Mutations in a minibinder against diphthine synthase

The target was diphthine synthase from Bacillota, possibly a single domain of it.

Target sequence: MPKYVNKDTLADTLVSTLHLKNKRQAHEAVNALIEEMSSALESGGVIDIAYFGKFYIFDRKSRMGINPVTKEKMEIQATRLPKFKPSQTLKKRCNQSLEEDPAQSDEE

Starting binder sequence: SNAFDKLSPKEKRRMIIVQGVLAALMKALSARRAKKEGTPEAIKEYKEQKKIAKKKVKAARKVLDKDS

This is the structural model for those sequences.
């Protein structure tokens, strides 16, 4: 079954992982992490997590397009796109279950 | 001059918390790699990450406890 992760499930994990007193402290830690990651990308920086992957900014240049209302050429503004590049380790992890599961394992 | 020392108190607190979370993550990732691969290099890296996590997680808990 696919695992679903959000701030609340991350906070639950951090209570045990960091041995925190309560979920309030865990939510604060999750929010601090997200703010630091957002700040790094906002600056045009890189988030590099060994064995997981890199978050980075891809700069799309301005280009010419067609205004859908007027049917005339118009400039489409340059944009900055956050992107993720998985590490080879993460790619291998995502494919391990395919190698182990021609018949679904019952030890799970 | 040290870039960390120029941060505001709020920014310093955030960085201590983030470093604790990341150190715990790196410990977990390196532990999994050491178990899977079993090489001396992977085991050595896990031991290093474990030492780092001990210090950084303790610092993060301390900061989080002060504001509770």
């Amino acid at each position: 079954m696919p695992k679903y992760v959000n701030k609340d499930t991350l906070a639950d994990t951090l209570v045990s992982t960091l041995h925190l007193k309560n979920k309030r402290q865990a939510h604060e830690a999750v929010n601090a992490l997200i703010e630091e990651m957002s700040s790094a990308l906002e600056s045009g920086g890189v988030i590099d997590i060994a064995y997981f992957g890199k978050f980075y900014i891809f700069d799309r240049k301005s280009r010419m397009g067609i205004n859908p209302v007027t049917k005339e050429k118009m400039e489409i503004q340059a944009t900055r796109l956050p992107k993720f590049k998985p590490s080879q380790t993460l790619k291998k992890r995502c494919n391990q279950s395919l190698e182990e599961d021609p018949a679904q394992s019952d030890e799970e | 001059s040290n870039a960390f020392d120029k941060l505001s108190p709020k920014e310093k607190r955030r960085m201590i918390i983030v470093q604790g979370v990341l150190a715990a993550l790196m410990k977990a990732l390196s532990a999994r790699r050491a178990k899977k691969e079993g090489t001396p290099e992977a085991i050595k890296e896990y031991k290093e990450q474990k030492k780092i996590a001990k210090k950084k997680v303790k610092a993060a808990r301390k900061v989080l406890d002060k504001d509770s």

Every structure and every change in binding described here came from computation rather than measurement.

Design 1. Mutating the binder's Glu45 to Ser was predicted to undermine the interaction relative to the starting sequence, which remained the reference (the best design so far). Glu45, in the binder's second helix, had rested against the target's Tyr51. Serine may have been too short to reach that ring, but the mutant could not be placed reliably on the target, so its contacts were unknown.

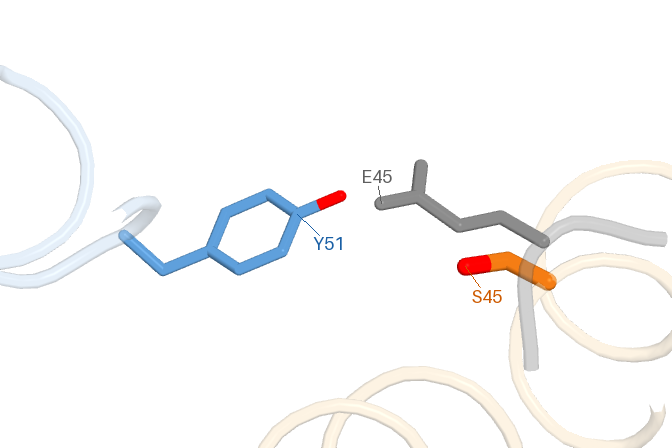
Glu45 to Ser beside the target's Tyr51, with the old side chain in gray, the new one in orange and target residues in blue. Throughout, dashed lines are the polar contacts of just the one model drawn; the description keeps to bonds found in a majority of the models.

Design 2. Predicted binding strength for the Arg14 to Asn variant was far lower than for the reference. Arg14, in the binder's first helix, had lain against the target's Ala32 and Glu35 and formed a salt bridge with its Glu36. No dependable complex emerged with asparagine. A short, neutral side chain probably lacked the reach and charge that suited this acidic patch.

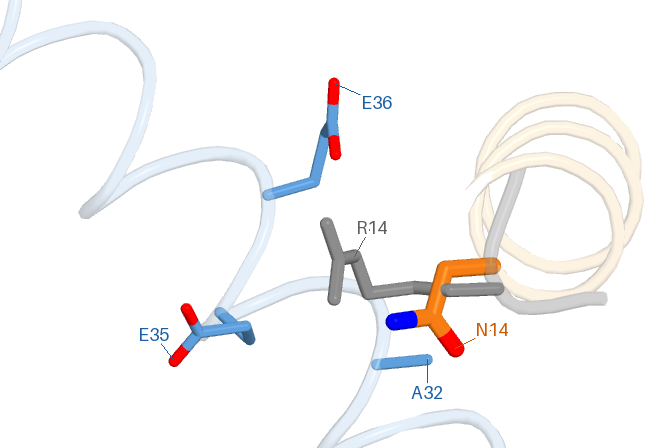
Arg14 to Asn, shown with the target's Ala32, Glu35 and Glu36.

Design 3. After Ser30 to Thr, the binder was expected to bind much more tightly. Ser30, in the first helix, had made no consistent contact with the target, whereas threonine settled against the target's Tyr51. Threonine keeps the hydroxyl of serine and adds a methyl group, which plausibly supplied a little nonpolar surface where the ring could use it. This design became the reference.

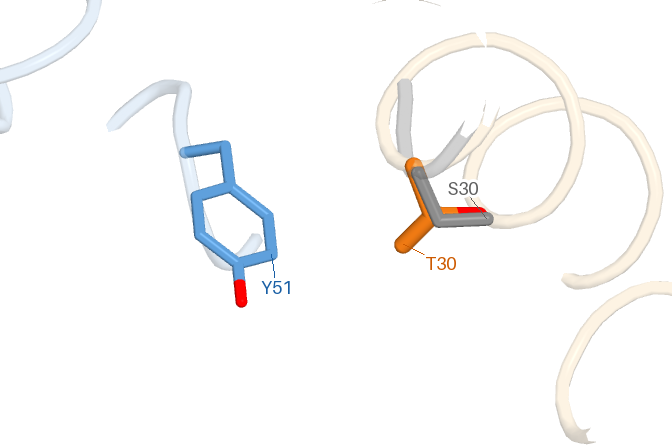
Ser30 to Thr next to the target's Tyr51.

Design 4. The modelled effect of Gly20 to Tyr was a large drop in target engagement, and the reference stood. Gly20, in the first helix, had only grazed the target's Leu18. Glycine has no side chain, so a bulky ring there may have crowded the approach of the two proteins. The mutant's position was too uncertain to confirm a clash.

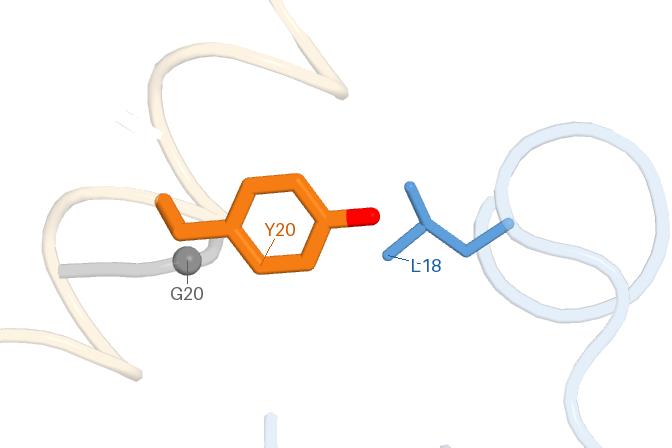
Gly20 to Tyr near the target's Leu18.

Design 5. With Val21 to Leu and Asp65 to Ala together, the predicted interaction was severely undermined, and neither mutation was kept. Val21, in the first helix, had lightly touched the target's Leu14, Leu18, Ala29 and Leu33. Asp65, in the second, had lain against the target's Lys21 and hydrogen-bonded to its Gln25. The variant had no trustworthy placement. Leucine might have overfilled a nonpolar space, and alanine cannot make that side-chain hydrogen bond, but the two effects could not be separated.

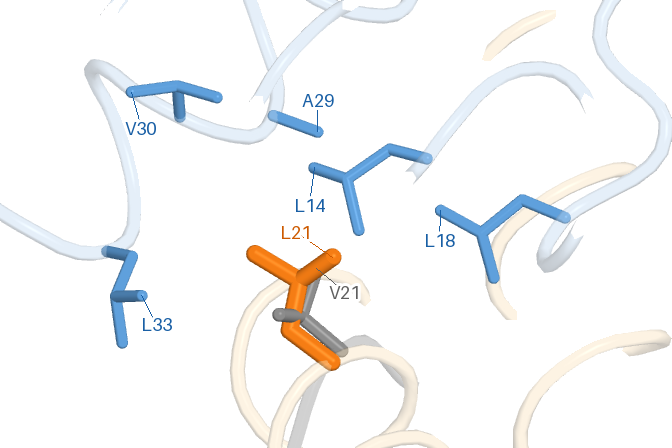
Val21 to Leu among the target's Leu14, Leu18, Ala29, Val30 and Leu33.

Design 6. Computed binding strength for the Arg33 to Asp variant fell far below that of the reference. Arg33, in the first helix, had both leaned on the target's Tyr51 and hydrogen-bonded to it. With aspartate, the model found no convincing arrangement of the complex. A short, negatively charged side chain was probably a poor replacement for a long one that could cover an aromatic ring.

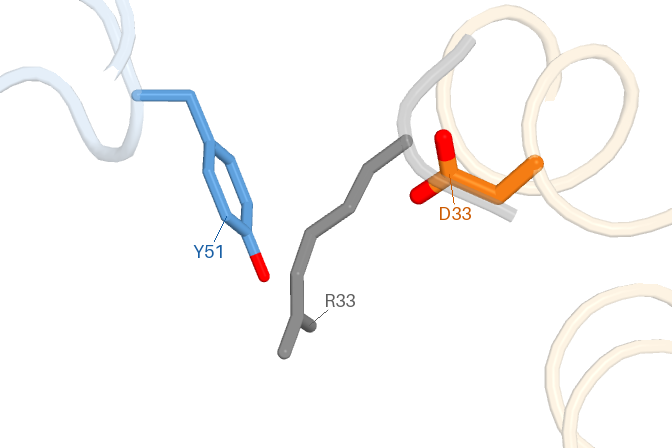
Arg33 to Asp beside the target's Tyr51.

Design 7. After Val18 to Ile, the binder was expected to bind much more loosely, and the mutation was dropped. Val18, in the first helix, had nestled against the target's Ala32, Leu33 and Glu36. Isoleucine is only one carbon larger, yet the mutant could not be positioned with any certainty. This suggested a snug site, where even a conservative enlargement was costly.

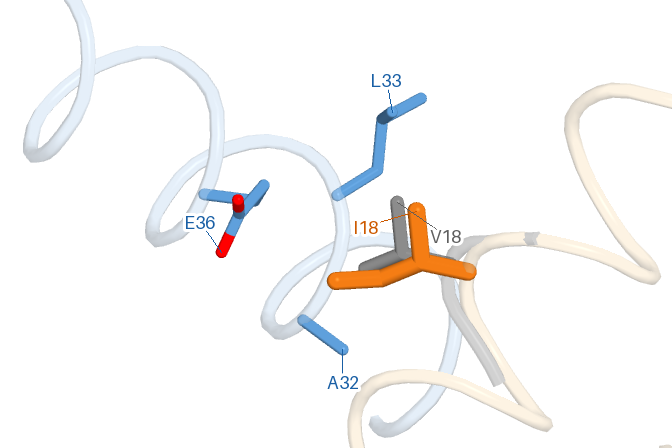
Val18 to Ile, shown with the target's Ala32, Leu33 and Glu36.

Design 8. The predicted effect of Ala60 to Met was improved target engagement. Ala60, in the second helix, had made no lasting contact, but methionine reached the target's Leu18. The binder's Ala24 also came to rest on Leu18, and its Asp65 gained a salt bridge with the target's Lys21. A flexible, nonpolar side chain seemed to suit the leucine surface and may have helped seat its neighbours. This became the reference, carrying Thr30 and Met60.

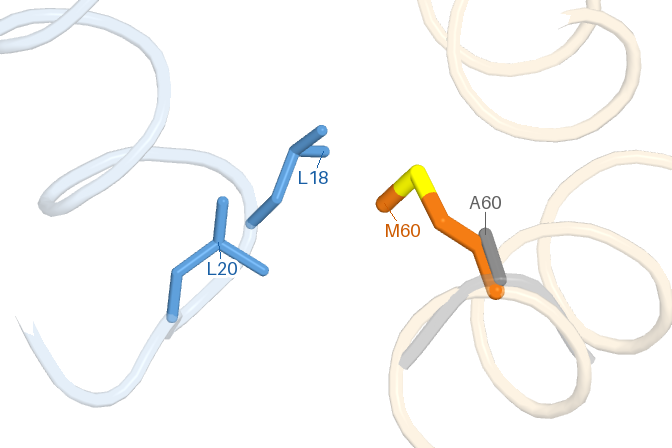
Ala60 to Met near the target's Leu18 and Leu20.

Design 9. Owing to Leu29 to Tyr, the modelled interaction was badly undermined, so the reference was retained. Leu29, in the first helix, had brushed the target's Ile49, Ala50, Tyr51, Phe52 and Arg93. Tyrosine pressed against the target's Tyr51 and Thr89, but the binder's Leu25 lost its contact with the target's Ile49, and its Thr30 and Arg33 lost their packing and hydrogen bond, respectively, with Tyr51. The larger ring apparently made its own contacts at its neighbours' expense.

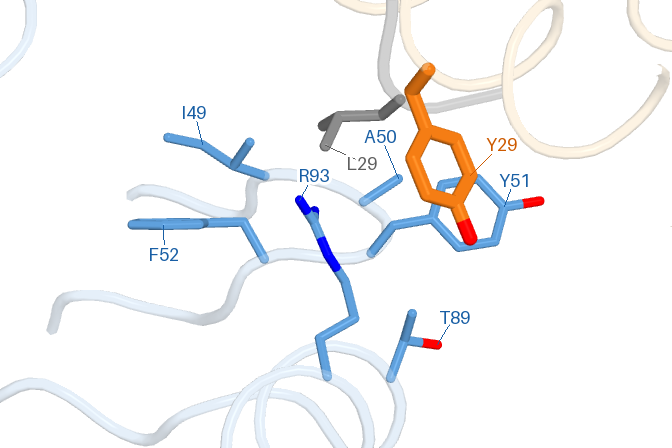
Leu29 to Tyr among the target's Ile49, Ala50, Tyr51, Phe52, Thr89 and Arg93.

Design 10. Binding strength for the Arg33 to Thr variant was predicted to be lower than for the reference, which stayed in place. Threonine still touched the target's Tyr51 but lacked the hydrogen bond that arginine had made. The penalty was milder than with aspartate. Both replacements were short, so reduced coverage of the ring may have mattered alongside the missing bond.

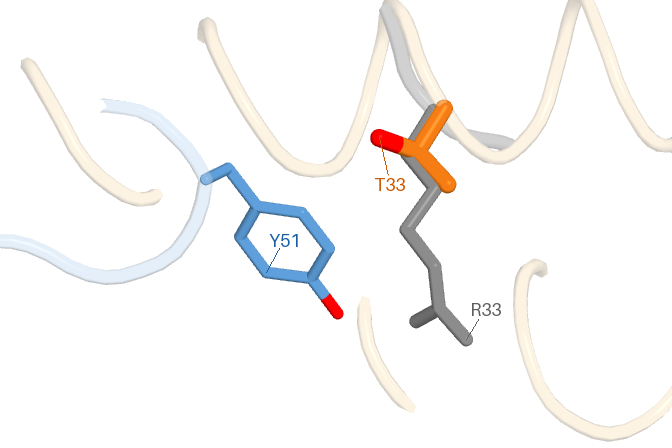
Arg33 to Thr beside the target's Tyr51.

Design 11. After Arg33 to Tyr and Arg61 to Lys, the binder was expected to bind more tightly. Tyr33 lay against the target's Tyr51 without arginine's hydrogen bond, so that bond appeared dispensable in this combination, perhaps because a broad ring covered Tyr51 well. In the second helix, Arg61 had rested on the target's Leu20, whereas Lys61 hydrogen-bonded to the backbone of its Leu18. The binder's Met60 lost its firm contact with Leu18. Neither mutation was tested alone, so neither could take the credit, and both joined Thr30 and Met60 in the new reference.

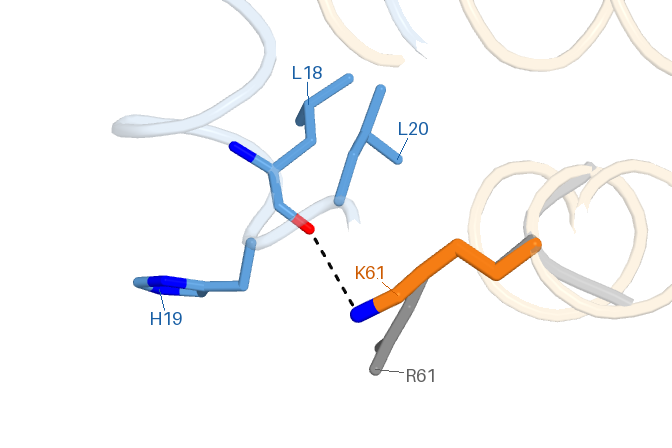
Arg61 to Lys, shown with the target's Leu18, His19 and Leu20.

Design 12. The computed effect of Arg32 to Trp on target engagement was negligible, and the reference was kept. The binder's Arg32, in the first helix, had lain against the target's Arg93, bringing like charges together. Tryptophan removed that pairing and contacted both Thr89 and Arg93 of the target. The binder's Val21 also met the target's Ala29, and its Glu37 formed a salt bridge with the target's Lys92. The contacts did not explain why these apparent gains brought no benefit.

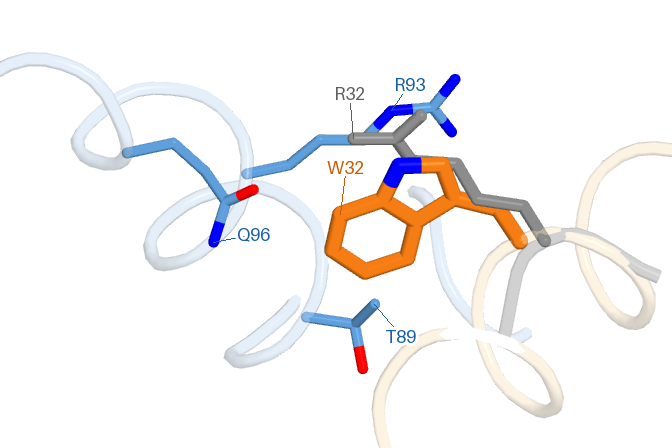
Arg32 to Trp near the target's Thr89, Arg93 and Gln96.

Design 13. With Arg32 to Gln, the predicted interaction was essentially undisturbed, and arginine stayed. Glutamine kept the contact with the target's Arg93 without the positive charge, while the binder's Val21 gained contacts with the target's Ala29 and Leu33. Since two very different neutral residues fared about as well as arginine, the repulsion probably cost little, perhaps because water screened it.

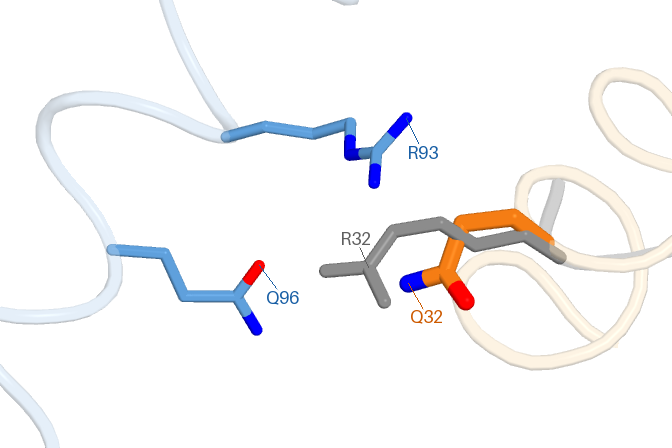
Arg32 to Gln near the target's Arg93 and Gln96.

Design 14. Modelled binding strength for the Met60 to Arg variant was far lower than for the reference. Met60 had been in only light contact with the target's Leu18 and Leu20, and the arginine variant gave no reliable complex. Arginine has the length to reach these leucines, but a charge among nonpolar groups is poorly hydrated, which may have accounted for the loss.

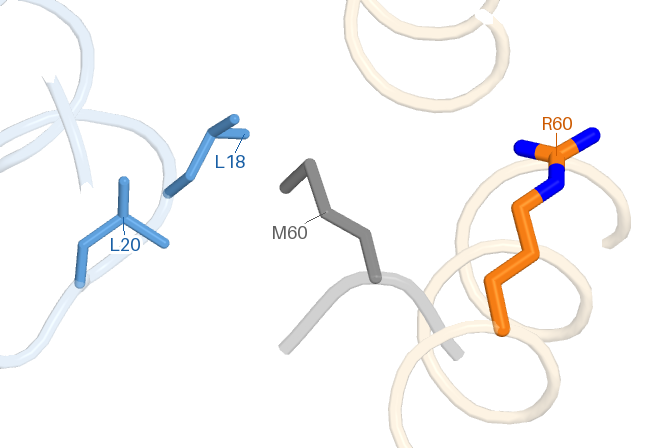
Met60 to Arg near the target's Leu18 and Leu20, with the variant laid onto the earlier design's pose.

Design 15. After Arg14 to Tyr, the binder was expected to bind more loosely, and the reference held. Here Arg14 had simply rested on the target's Glu35. Tyrosine lay against the target's Ala32, Glu35 and Glu36, hydrogen-bonding to Glu36 and to the backbone at Ala32 and Glu36. The binder's Val21 gained contacts with the target's Ala29 and Leu33, but its Ile17, Met26 and Leu64 lost theirs with the target's Ala32, Tyr51 and Leu20, respectively. The ring may have shifted the binder, and like asparagine it offered no positive charge to the acidic patch.

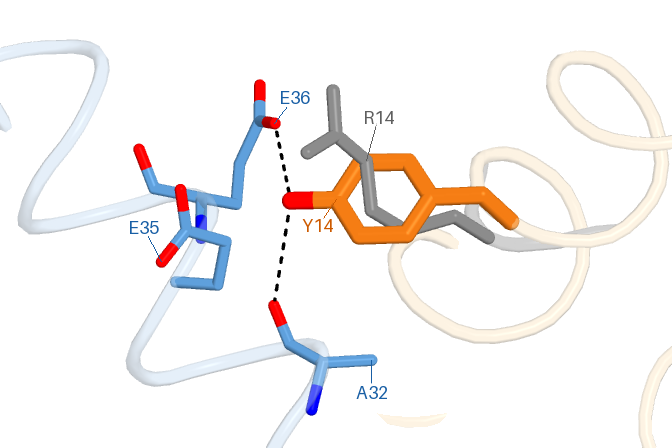
Arg14 to Tyr, shown with the target's Ala32, Glu35 and Glu36.

Design 16. The predicted effect of Met60 to Ala was reduced target engagement, so methionine remained. This reversal removed the light touch on the target's Leu18 and Leu20, and the binder's Ala24 also lost its contact with Leu18. The result mirrored design 8 and supported the idea that Met60 helped seat this part of the binder, even when its own contacts were faint.

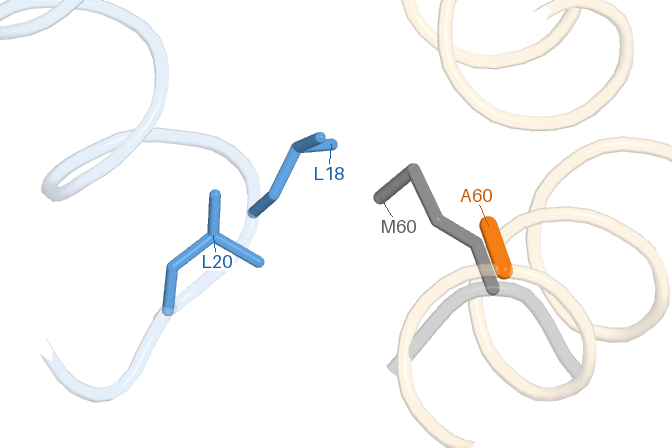
Met60 to Ala near the target's Leu18 and Leu20.

Design 17. Ile17 to Val left the computed interaction largely undisturbed, and the reference was unchanged. Ile17, in the first helix, had spanned the target's Glu28, Ala29 and Ala32, while the smaller valine kept only Ala29. The binder's Leu64 also lost the target's Leu20. In possible compensation, the binder's Val21 reached the target's Ala29 and its Arg32 hydrogen-bonded to the target's Gln96.

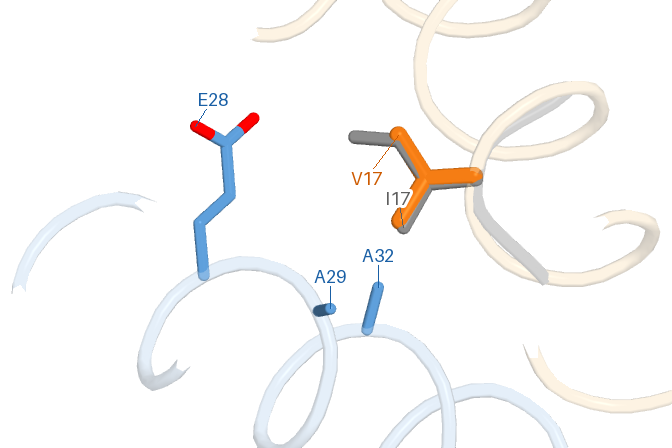
Ile17 to Val, shown with the target's Glu28, Ala29 and Ala32.

Design 18. Predicted binding strength for the Lys36 to Gln variant was about level with the reference, and the mutation was not adopted. Lys36, in the first helix, had only skimmed the target's Gln96. Glutamine hydrogen-bonded to it, and the binder's Val21 again met the target's Ala29. An exposed hydrogen bond often just replaces one made with water, which could explain the lack of gain.

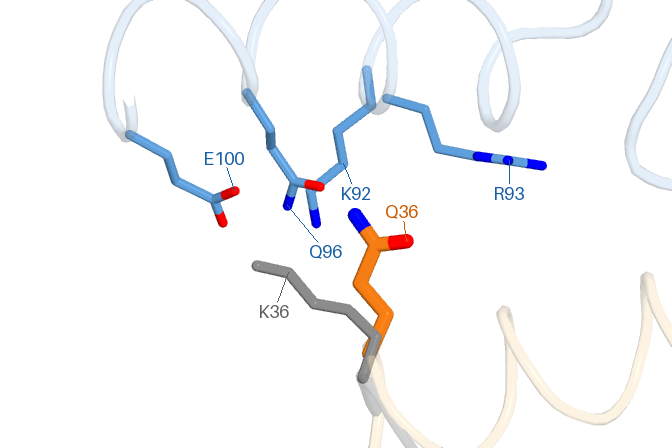
Lys36 to Gln near the target's Lys92, Arg93, Gln96 and Glu100.

Design 19. After Met15 to Ser, the binder was expected to bind much as before, and the reference stood. Met15, in the first helix, had made only glancing contact with the target's Glu36, and serine made no persistent contact at all. The methionine therefore seemed to contribute little to the interface.

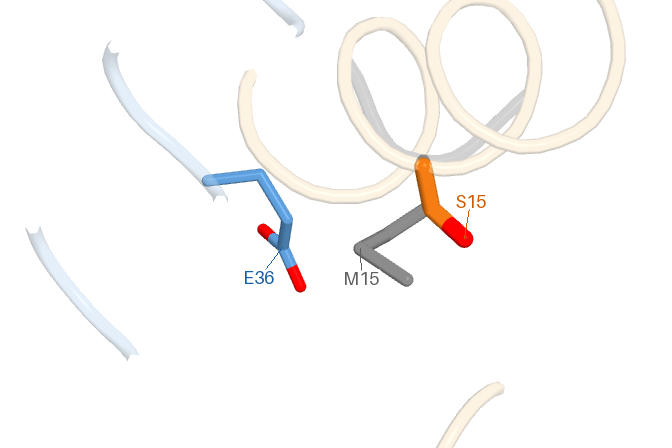
Met15 to Ser beside the target's Glu36.

The best design overall was design 11, carrying Ser30 to Thr, Arg33 to Tyr, Ala60 to Met and Arg61 to Lys. Its predicted binding was far better than that of the starting binder, and its interface was modelled with confidence.

Final binder sequence: SNAFDKLSPKEKRRMIIVQGVLAALMKALTARYAKKEGTPEAIKEYKEQKKIAKKKVKAMKKVLDKDS

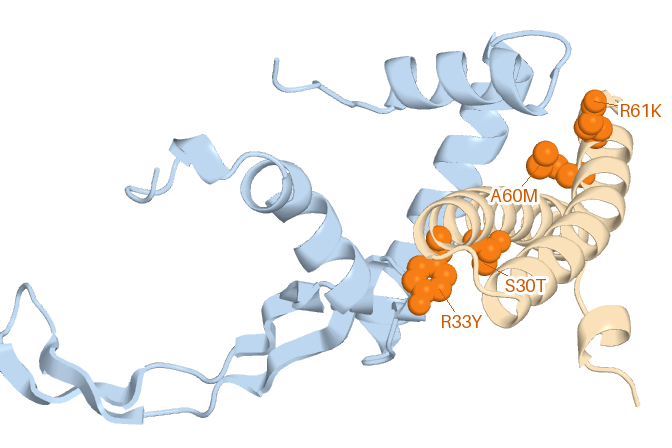
The whole final complex, with the target in pale blue, the binder in pale orange and the side chains that differ from the start as orange spheres.

The predictions favored a binder that surrounded the target's Tyr51, using Met26, Thr30, Tyr33 and Glu45, the last of which also hydrogen-bonded to it. Threonine outperformed serine at position 30, and shortening the side chain at 33 or 45 was unfavorable. Along the target's Ala29, Ala32 and Leu33, they favored closely fitting aliphatic residues, supplied by the binder's Ile17, Val18 and Leu22, while its Leu25 covered the target's Ile49. Arginines at binder positions 13 and 14 faced the target's acidic Glu28 and Glu35, and arginine was preferred to both neutral replacements at 14.

Around the target's Leu18, the predictions favored a long, nonpolar residue at binder position 60, with Ala24 also touching that leucine. Lys61 bonded to its backbone, though lysine was favored only as tested, together with Tyr33. The binder's Leu64 and Asp65 held the target's Gln25 through hydrogen bonds.

The changes to avoid, by these predictions, were added bulk at binder positions 18, 20 and 29, aspartate at 33, arginine at 60, and the pairing of Leu21 with Ala65. Positions 15, 17, 32 and 36 tolerated the mutations tried without benefiting. Extra contacts alone did not raise predicted binding, and the favored side chains were those that fitted while leaving most of the surrounding interface intact.